Researcher: The target is a TusA family sulfurtransferase from Bacillota. Its sequence is: MSEFLDCVGYICPVPVVKAQIKYKKIGIGECVTVISDHSCTPQGLKDGFKKYNCEITVEEDDGIWEITIKKLG

The starting binder is an antibody Fv: VH: QVQLQESGPGLVKPSETLSLTCTVSGGSKRPRRYERGWIRQPPGKGLEWIGSIDYSGSTYYNPSLKSRVTISVDTSKNQFSLKMNSMTAADTAVYYCARLLVIGGDDDDEYSSAFVHYWGQGTLVTVSS VL: QSALTQPPSVSGAPGQRVAISCTGSSANIGAGNYVHWYQQLPRTAPKLLIYGNTRRRSGVPDRFSGSQSGTSASLVITGLQPEDEADYFCQSYDRSLRAVVFGTGTKVTVL

Structure prediction before any mutation:
């Protein structure tokens, strides 16, 4: 099951901490999807998840980021 | 930059079916949190959401219109469409296609929230005998 | 009628402050239901102004601000400019209707 995380209006590191909490609760093959309107969030998530076995995809449109973190192991 | 363009007839006879197509250019091709939608505005009046279709293909329709409306997607052409049966004079309006972004719905009983991120330019549809 | 009610019109002189209310119910404002705002200039499509109660779309001047309290929301324009003359619509989701709903619209007139 994919988890959705609304981080509109939050600045770093809040989206990273919230995403890490949700990520610990999902299973292998499942996703956490973060919506953010702060430009720091994509890199913050990449940095905050570098030690995990996961795949991160980033979509950006007009200052809104959709970041999907898929647990691989 | 995302651009949306409506196409279809500007004049429809009473009882006939309206068929509109929206062509999307630019932007991300497959965003997971976007929906494709239709909104209308009778001349000089307010806005009415008609319906939308999400990434998975699930459709959501305004209950007052649901029996007459079908929204579909052609992903190979980056298009989506509106069909509305049994048109009447009350259906005369400017019709907008739209891209909505979903930003709510974290927990089971939390409600999702979507806003219209991009609007098409609008096309006037007149229903007249 | 509409699930979200706005005053039909408000007016102000250049430089003044105007506020537009959006009155709803527990089914559509508050408790996780966000309010969004659109500006519609004459003879044009609406454009997103504010989303998520308070967040300005990129490029929207900071004289536009949104807020939400209880079952109501407000759009405030400070330092009113002639180009702000437009129709303004709020929008949310109504869980009772299971529908996206728009406010009745407010015409802002700059005197």
């Amino acid at each position: 099951m994919s988890e959705f995380l609304d981080c509109v209006g939050y600045i770093c590191p809040v989206p990273v901490v919230k995403a890490q909490i949700k990520y610990k609760k999902i299973g292998i093959g499942e996703c956490v999807t973060v919506i953010s309107d702060h430009s720091c969030t994509p890199q913050g998530l990449k940095d905050g998840f570098k030690k995990y076995n996961c795949e991160i995809t980033v979509e950006e449109d007009d200052g809104i980021w959709e970041i999907t973190i898929k647990k691989l192991g | 930059q995302v651009q949306l363009q409506e196409s279809g007839p500007g004049l429809v006879k009473p009882s006939e079916t309206l068929s509109l197509t929206c062509t999307v250019s630019g932007g991300s091709k497959r965003p997971r949190r976007y929906e494709r939608g239709w909104i209308r505005q009778p001349p000089g009046k307010g806005l009415e959401w008609i319906g939308s279709i999400d990434y998975s293909g699930s459709t959501y329709y305004n209950p007052s219109l649901k029996s007459r409306v079908t929204i579909s997607v052609d992903t190979s052409k980056n298009q989506f469409s509106l069909k509305m049966n049994s048109m009447t004079a009350a259906d005369t309006a400017v019709y907008y296609c739209a891209r909505l972004l979903v930003i709510g719905g974290d927990d089971d009983d939390e409600y999702s929230s979507a806003f219209v991120h991009y609007w098409g330019q609008g096309t006037l549809v007149t229903v007249s005998s | 009628q509409s699930a979200l009610t706005q005053p039909p019109s408000v007016s102000g002189a250049p430089g003044q402050r105007v506020a537009i209310s959006c009155t709803g119910s527990s089914a559509n404002i508050g408790a996780g239901n966000y309010v969004h705002w659109y500006q519609q200039l004459p003879r044009t499509a609406p454009k997103l102004l504010i989303y998520g109660n308070t967040r300005r779309r990129s490029g929207v001047p900071d004289r536009f601000s949104g807020s939400q309290s209880g079952t109501s929301a407000s759009l405030v324009i400070t330092g009113l400019q002639p180009e702000d003359e437009a129709d303004y619509f709020c929008q949310s989701y109504d869980r009772s209707l299971r529908a996206v709903v728009f406010g009745t619209g407010t015409k802002v007139t700059v005197l």

Where does it sit?

Modeller: On strands and loops that mix hydrophobic F4, V8, I35 and I64 with acidic D6, D37, E59, D61, D62 and E66. All structures and binding outcomes here are computed predictions, not measurements. Binder residues are marked HC for heavy chain or LC for light chain, and numbering is sequential along each chain.

Researcher: What happens with HC L to I at position 101, HC V to I at position 102 and LC R to K at position 55?

Modeller: This variant underperforms the starting baseline in silico. HC L101 in CDR-H3 rests against target I64, and LC R55 in CDR-L2 forms a salt bridge with target D37. Although the mutations are conservative, no reliable pose emerges.

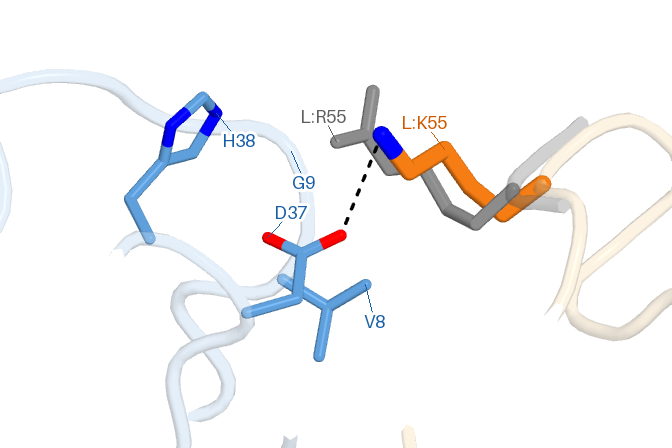
LC R to K at position 55 near target D37 and H38, with the old side chain gray, the new one orange and target residues blue. The close-ups each come from a single predicted structure, whose polar contacts are dashed; a bond that most other predictions lack is treated as absent in the text.

Researcher: And HC V to M at position 102, I to D at position 103 and G to I at position 105?

Modeller: That underperforms in silico, with no clear placement. Of these CDR-H3 residues, only I103 has a steady baseline contact, with target V8. A carboxylate may suit that hydrophobic neighbor poorly.

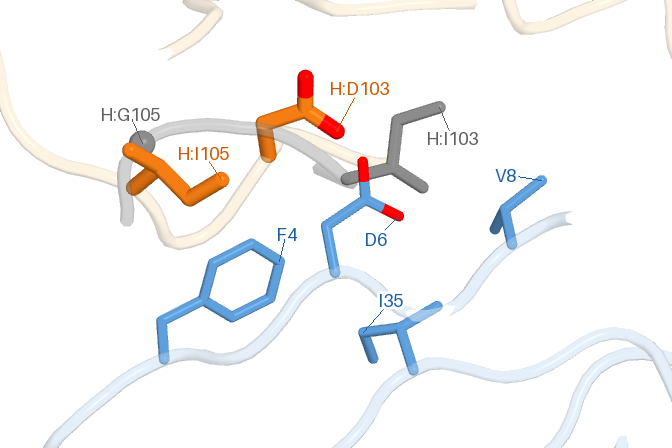
HC I to D at position 103 and G to I at position 105, overlaid on the baseline pose near target F4 and V8.

Researcher: What about HC R to D at position 33, G to W at position 104 and G to Y at position 105?

Modeller: In silico it underperforms. HC R33 in CDR-H1 lies against target F4 and I35, with a backbone hydrogen bond to E66. An acid there, or bulky rings replacing flexible glycines, could explain the uncertain pose.

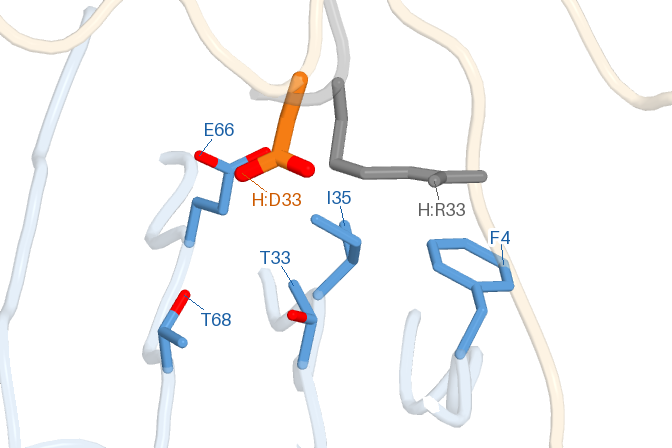
HC R to D at position 33, overlaid on the baseline pose near target F4, I35 and E66.

Researcher: HC G to Y at position 105, D to Y at position 106 and Y to M at position 118?

Modeller: The combination underperforms in silico and has no dependable pose. In the baseline, HC D106 hydrogen-bonds to the backbone of target D6, and HC Y118 to target D61. Methionine lacks tyrosine's hydroxyl, which may contribute.

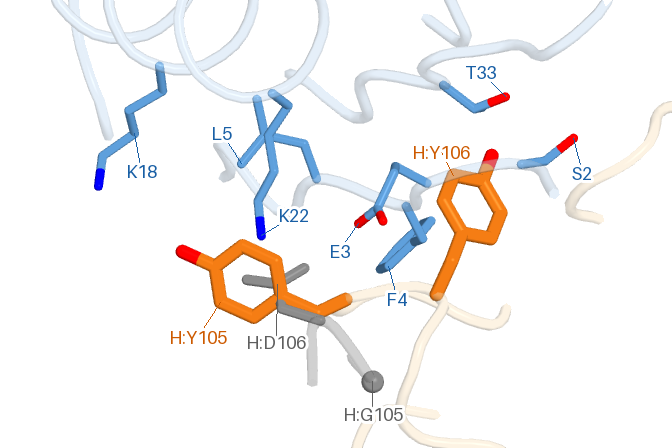
HC D to Y at position 106 and G to Y at position 105, overlaid on the baseline pose near target F4 and K22.

Researcher: HC S to H at position 28, with LC Y to L at position 34 and R to S at position 55?

Modeller: It underperforms in silico, and its placement is unresolved. HC S28 normally hydrogen-bonds to target E59, while LC Y34 grazes D6. Short, neutral serine cannot reproduce the LC R55 salt bridge.

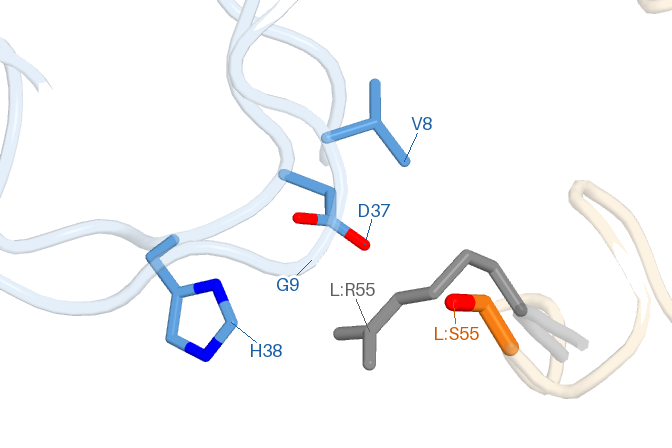
LC R to S at position 55 near target D37 and H38.

Researcher: HC Y to I at position 118, with LC Y to W at position 51 and S to Y at position 58?

Modeller: This set underperforms in silico. HC Y118 and framework LC Y51 hydrogen-bond to target D61 and D37, respectively. Losing their hydroxyls may matter, but there is no trustworthy pose to show it.

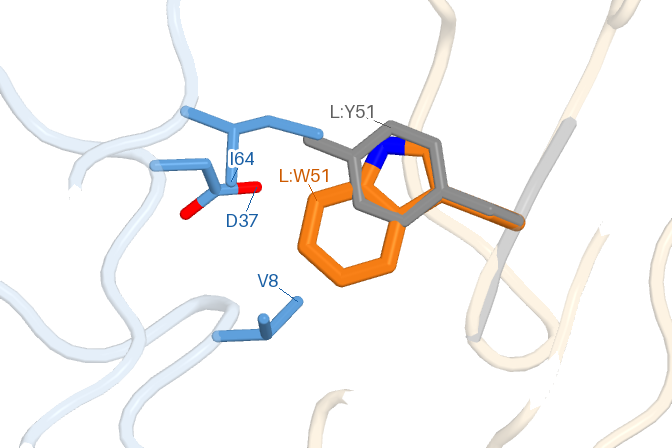
LC Y to W at position 51, overlaid on the baseline pose near target V8 and D37.

Researcher: HC G to A at position 104 and F to W at position 115, plus LC R to K at position 55?

Modeller: The variant underperforms in silico, without a settled pose. Tryptophan may crowd target I64 where HC F115 fits, or lysine may reach target D37 less well than arginine.

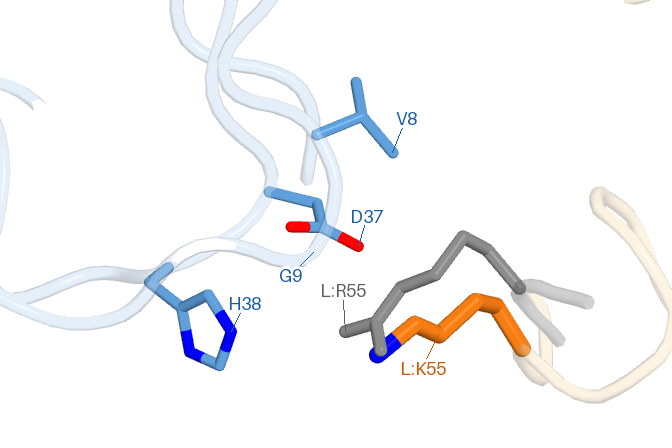
LC R to K at position 55 near target V8, D37 and H38.

Researcher: HC D to Y at position 106 and H to K at position 117, plus LC R to T at position 55?

Modeller: Together they underperform in silico. The original residues make polar contacts with target D6, D62 and D37, respectively. The new pose is uncertain, and the mutations' effects cannot be separated.

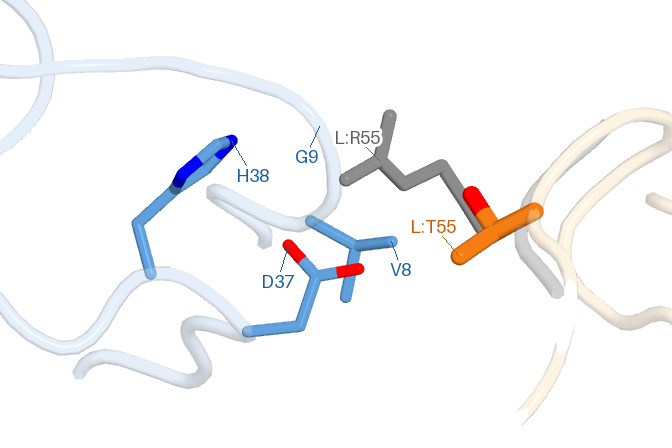
LC R to T at position 55, overlaid on the baseline pose near target D37 and H38.

Researcher: HC R to V at position 33 alone?

Modeller: Valine underperforms in silico and yields no reliable placement. Hydrophobicity alone is apparently not enough beside target F4 and I35; branching close to the backbone may fit badly.

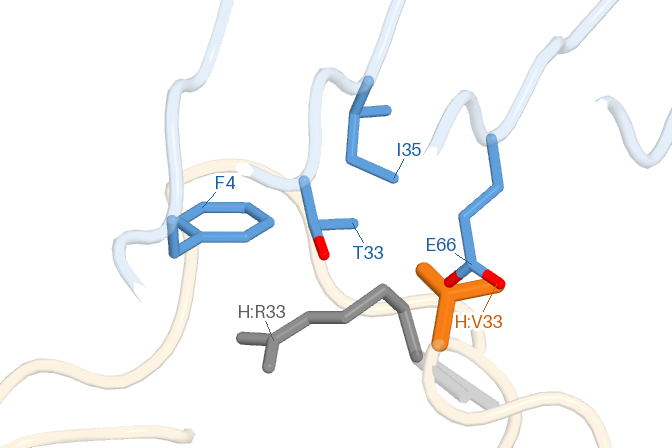
HC R to V at position 33, overlaid on the baseline pose near target F4 and I35.

Researcher: HC R to T at position 32 alone?

Modeller: Threonine far outperforms arginine in silico, and this variant becomes the baseline. The hydrogen bond to target S2 goes, the backbone bond to E66 stays, and the side chain now hydrogen-bonds to E66 too. That short hydroxyl plausibly secures CDR-H1 against the strand.

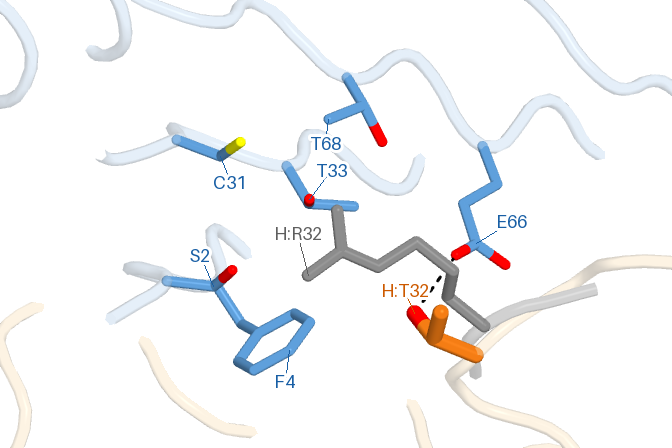
HC R to T at position 32 near target S2 and E66.

Researcher: From there, HC R to G at position 33, E to Y at position 110 and H to R at position 117?

Modeller: It underperforms by a wide margin in silico, with no clear pose. Glycine has no side chain to cover target F4 and I35, and arginine may disturb the hydrogen bond from HC H117 to target D62. HC E110 has no steady contact to lose.

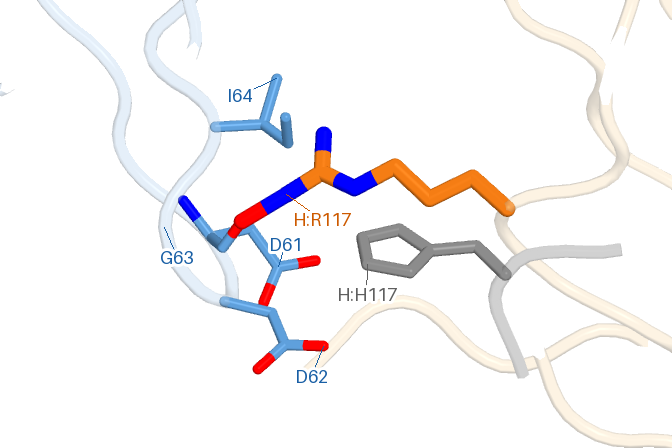
HC H to R at position 117 near target D61 and D62.

Researcher: HC P to L at position 31 and Y to Q at position 55, with LC Y to R at position 34?

Modeller: This outperforms the baseline in silico, and all three mutations carry forward. Where proline only brushes target E66, HC L31 nestles against E59, E60, D61 and E66, perhaps helped by its longer reach. HC position 55 in CDR-H2 makes no steady contact either way. LC R34 in CDR-L1 gives up tyrosine's hydrogen bond to target D6, and HC S28 loses its bond to E59. No mutation is isolated, so the credit belongs to the set.

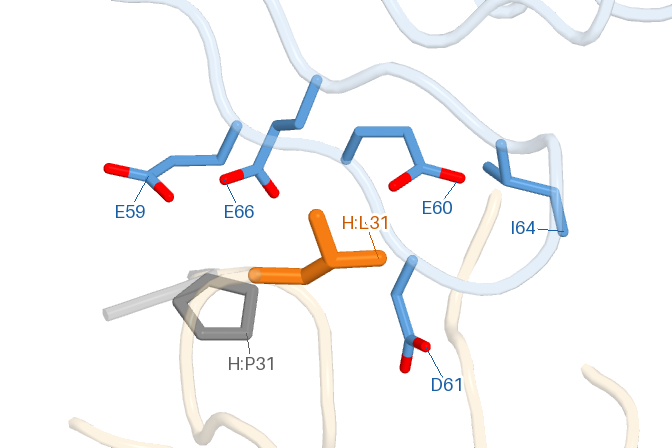
HC P to L at position 31 near target E59, D61 and E66.

Researcher: HC T to R at position 32, R to A at position 33 and S to I at position 113?

Modeller: The variant outperforms in silico and becomes the baseline. HC R32 trades threonine's side-chain bond to target E66 for a salt bridge with E3, a hydrogen bond to T33 and contact with F4. HC A33 touches target I35 as well as F4, and both positions keep their backbone bonds to E66. HC I113 meets hydrophobic target V8, whereas serine only skims D6. Arginine at HC position 32 may benefit from a smaller neighbor.

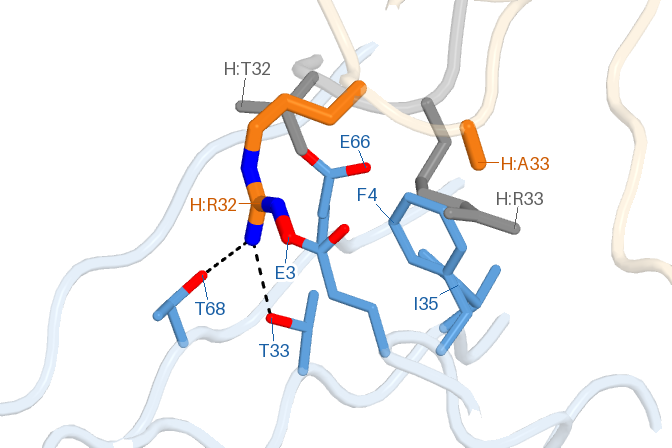
HC T to R at position 32 and R to A at position 33 near target E3, F4 and I35.

Researcher: HC L to R at position 31, A to D at position 33 and H to I at position 117?

Modeller: In silico that underperforms heavily, and the pose is unresolved. Charges replace side chains resting on target I64, F4 and I35, while isoleucine cannot supply histidine's hydrogen bond to D62. Any of these could contribute.

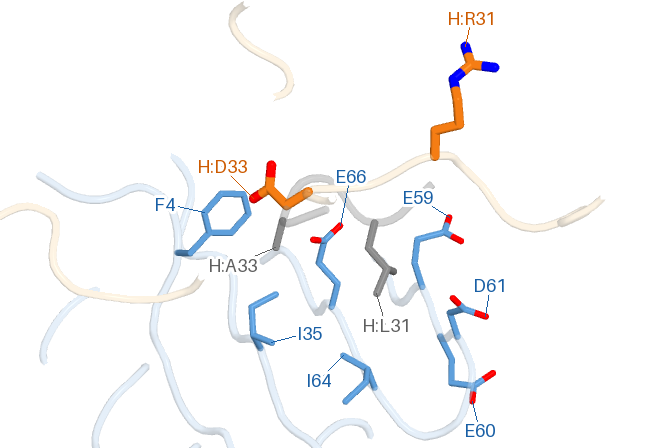
HC A to D at position 33 and L to R at position 31, overlaid on the baseline pose near target F4, I64 and E66.

Researcher: HC R to L at position 32 and A to G at position 33, with LC R to S at position 34?

Modeller: It greatly underperforms in silico. HC L32 loses the polar contacts with target E3 and T33, and HC G33 no longer touches F4 or I35. In this baseline, LC R34 forms a salt bridge with target D6 and hydrogen-bonds to the V8 backbone; serine does neither. The backbone bonds to target E66 survive, so they seem insufficient alone.

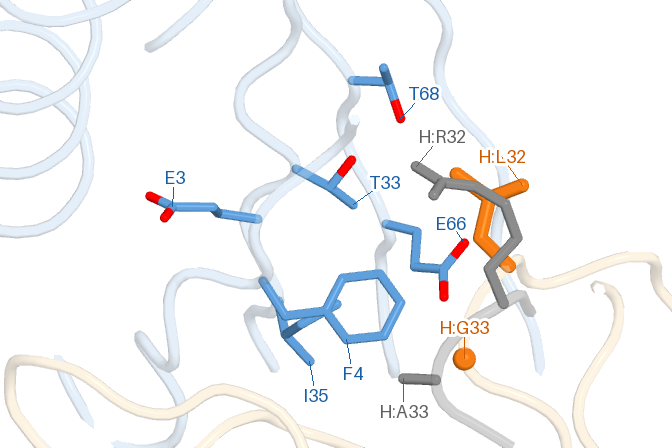
HC R to L at position 32 and A to G at position 33 near target E3, F4 and I35.

Researcher: HC A to R at position 33 alone?

Modeller: Arginine underperforms alanine by far in silico. It keeps target F4 and the E66 backbone bond but loses I35. Next door, HC R32 switches its salt bridge from target E3 to E66, and HC Y34 loses its hydrogen bond to D61. This suggests alanine lets the surrounding loop seat better.

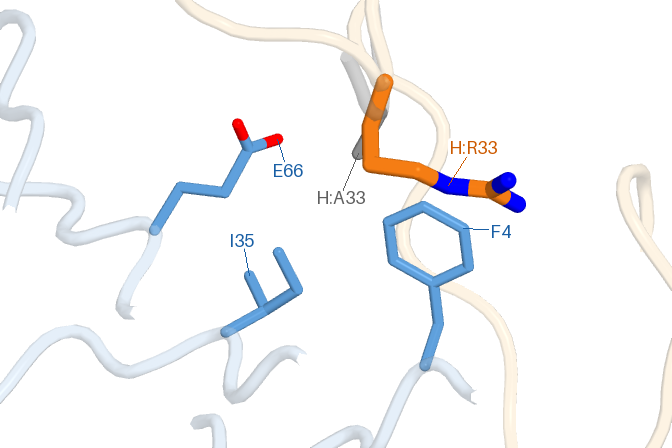
HC A to R at position 33 near target F4, I35 and E66.

Researcher: Which design is best overall?

Modeller: The one carrying HC L31, A33, Q55 and I113 with LC R34. It far outperforms the start in silico, with a confidently predicted interface. Its sequence is: VH: QVQLQESGPGLVKPSETLSLTCTVSGGSKRLRAYERGWIRQPPGKGLEWIGSIDQSGSTYYNPSLKSRVTISVDTSKNQFSLKMNSMTAADTAVYYCARLLVIGGDDDDEYSIAFVHYWGQGTLVTVSS VL: QSALTQPPSVSGAPGQRVAISCTGSSANIGAGNRVHWYQQLPRTAPKLLIYGNTRRRSGVPDRFSGSQSGTSASLVITGLQPEDEADYFCQSYDRSLRAVVFGTGTKVTVL

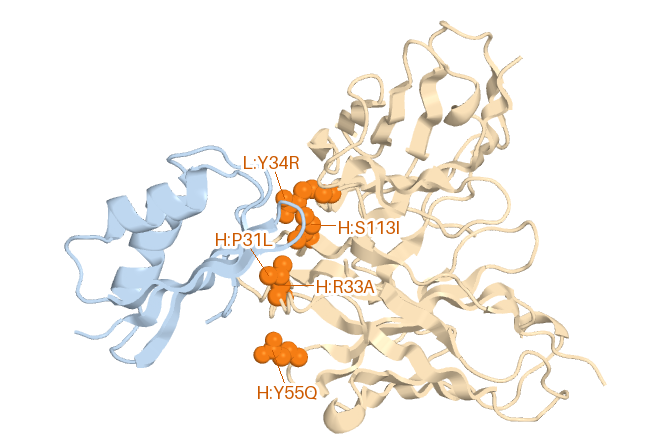
The final complex, with the target pale blue, the binder pale orange and side chains differing from the start as orange spheres.

Researcher: What does this target want from a binder?

Modeller: The predictions favor a CDR-H1 held by backbone bonds to target E66, with leucine at HC position 31, arginine at 32 reaching target E3, and alanine at 33 against target F4 and I35. When HC position 33 is arginine, threonine is favored at 32.

They also favor hydrophobic HC L101, I103 and I113 over target I64, F4 and V8, and polar partners for the acids: HC Y34 and Y118 for target D61, HC H117 and LC R57 for D62, LC Y51 and R55 for D37, and LC R34 for D6.

They argue against arginine or valine at HC position 33. Aspartate or glycine there, and replacements of LC R55, HC H117 or HC Y118, also look unfavorable, though that evidence comes only from combined mutations.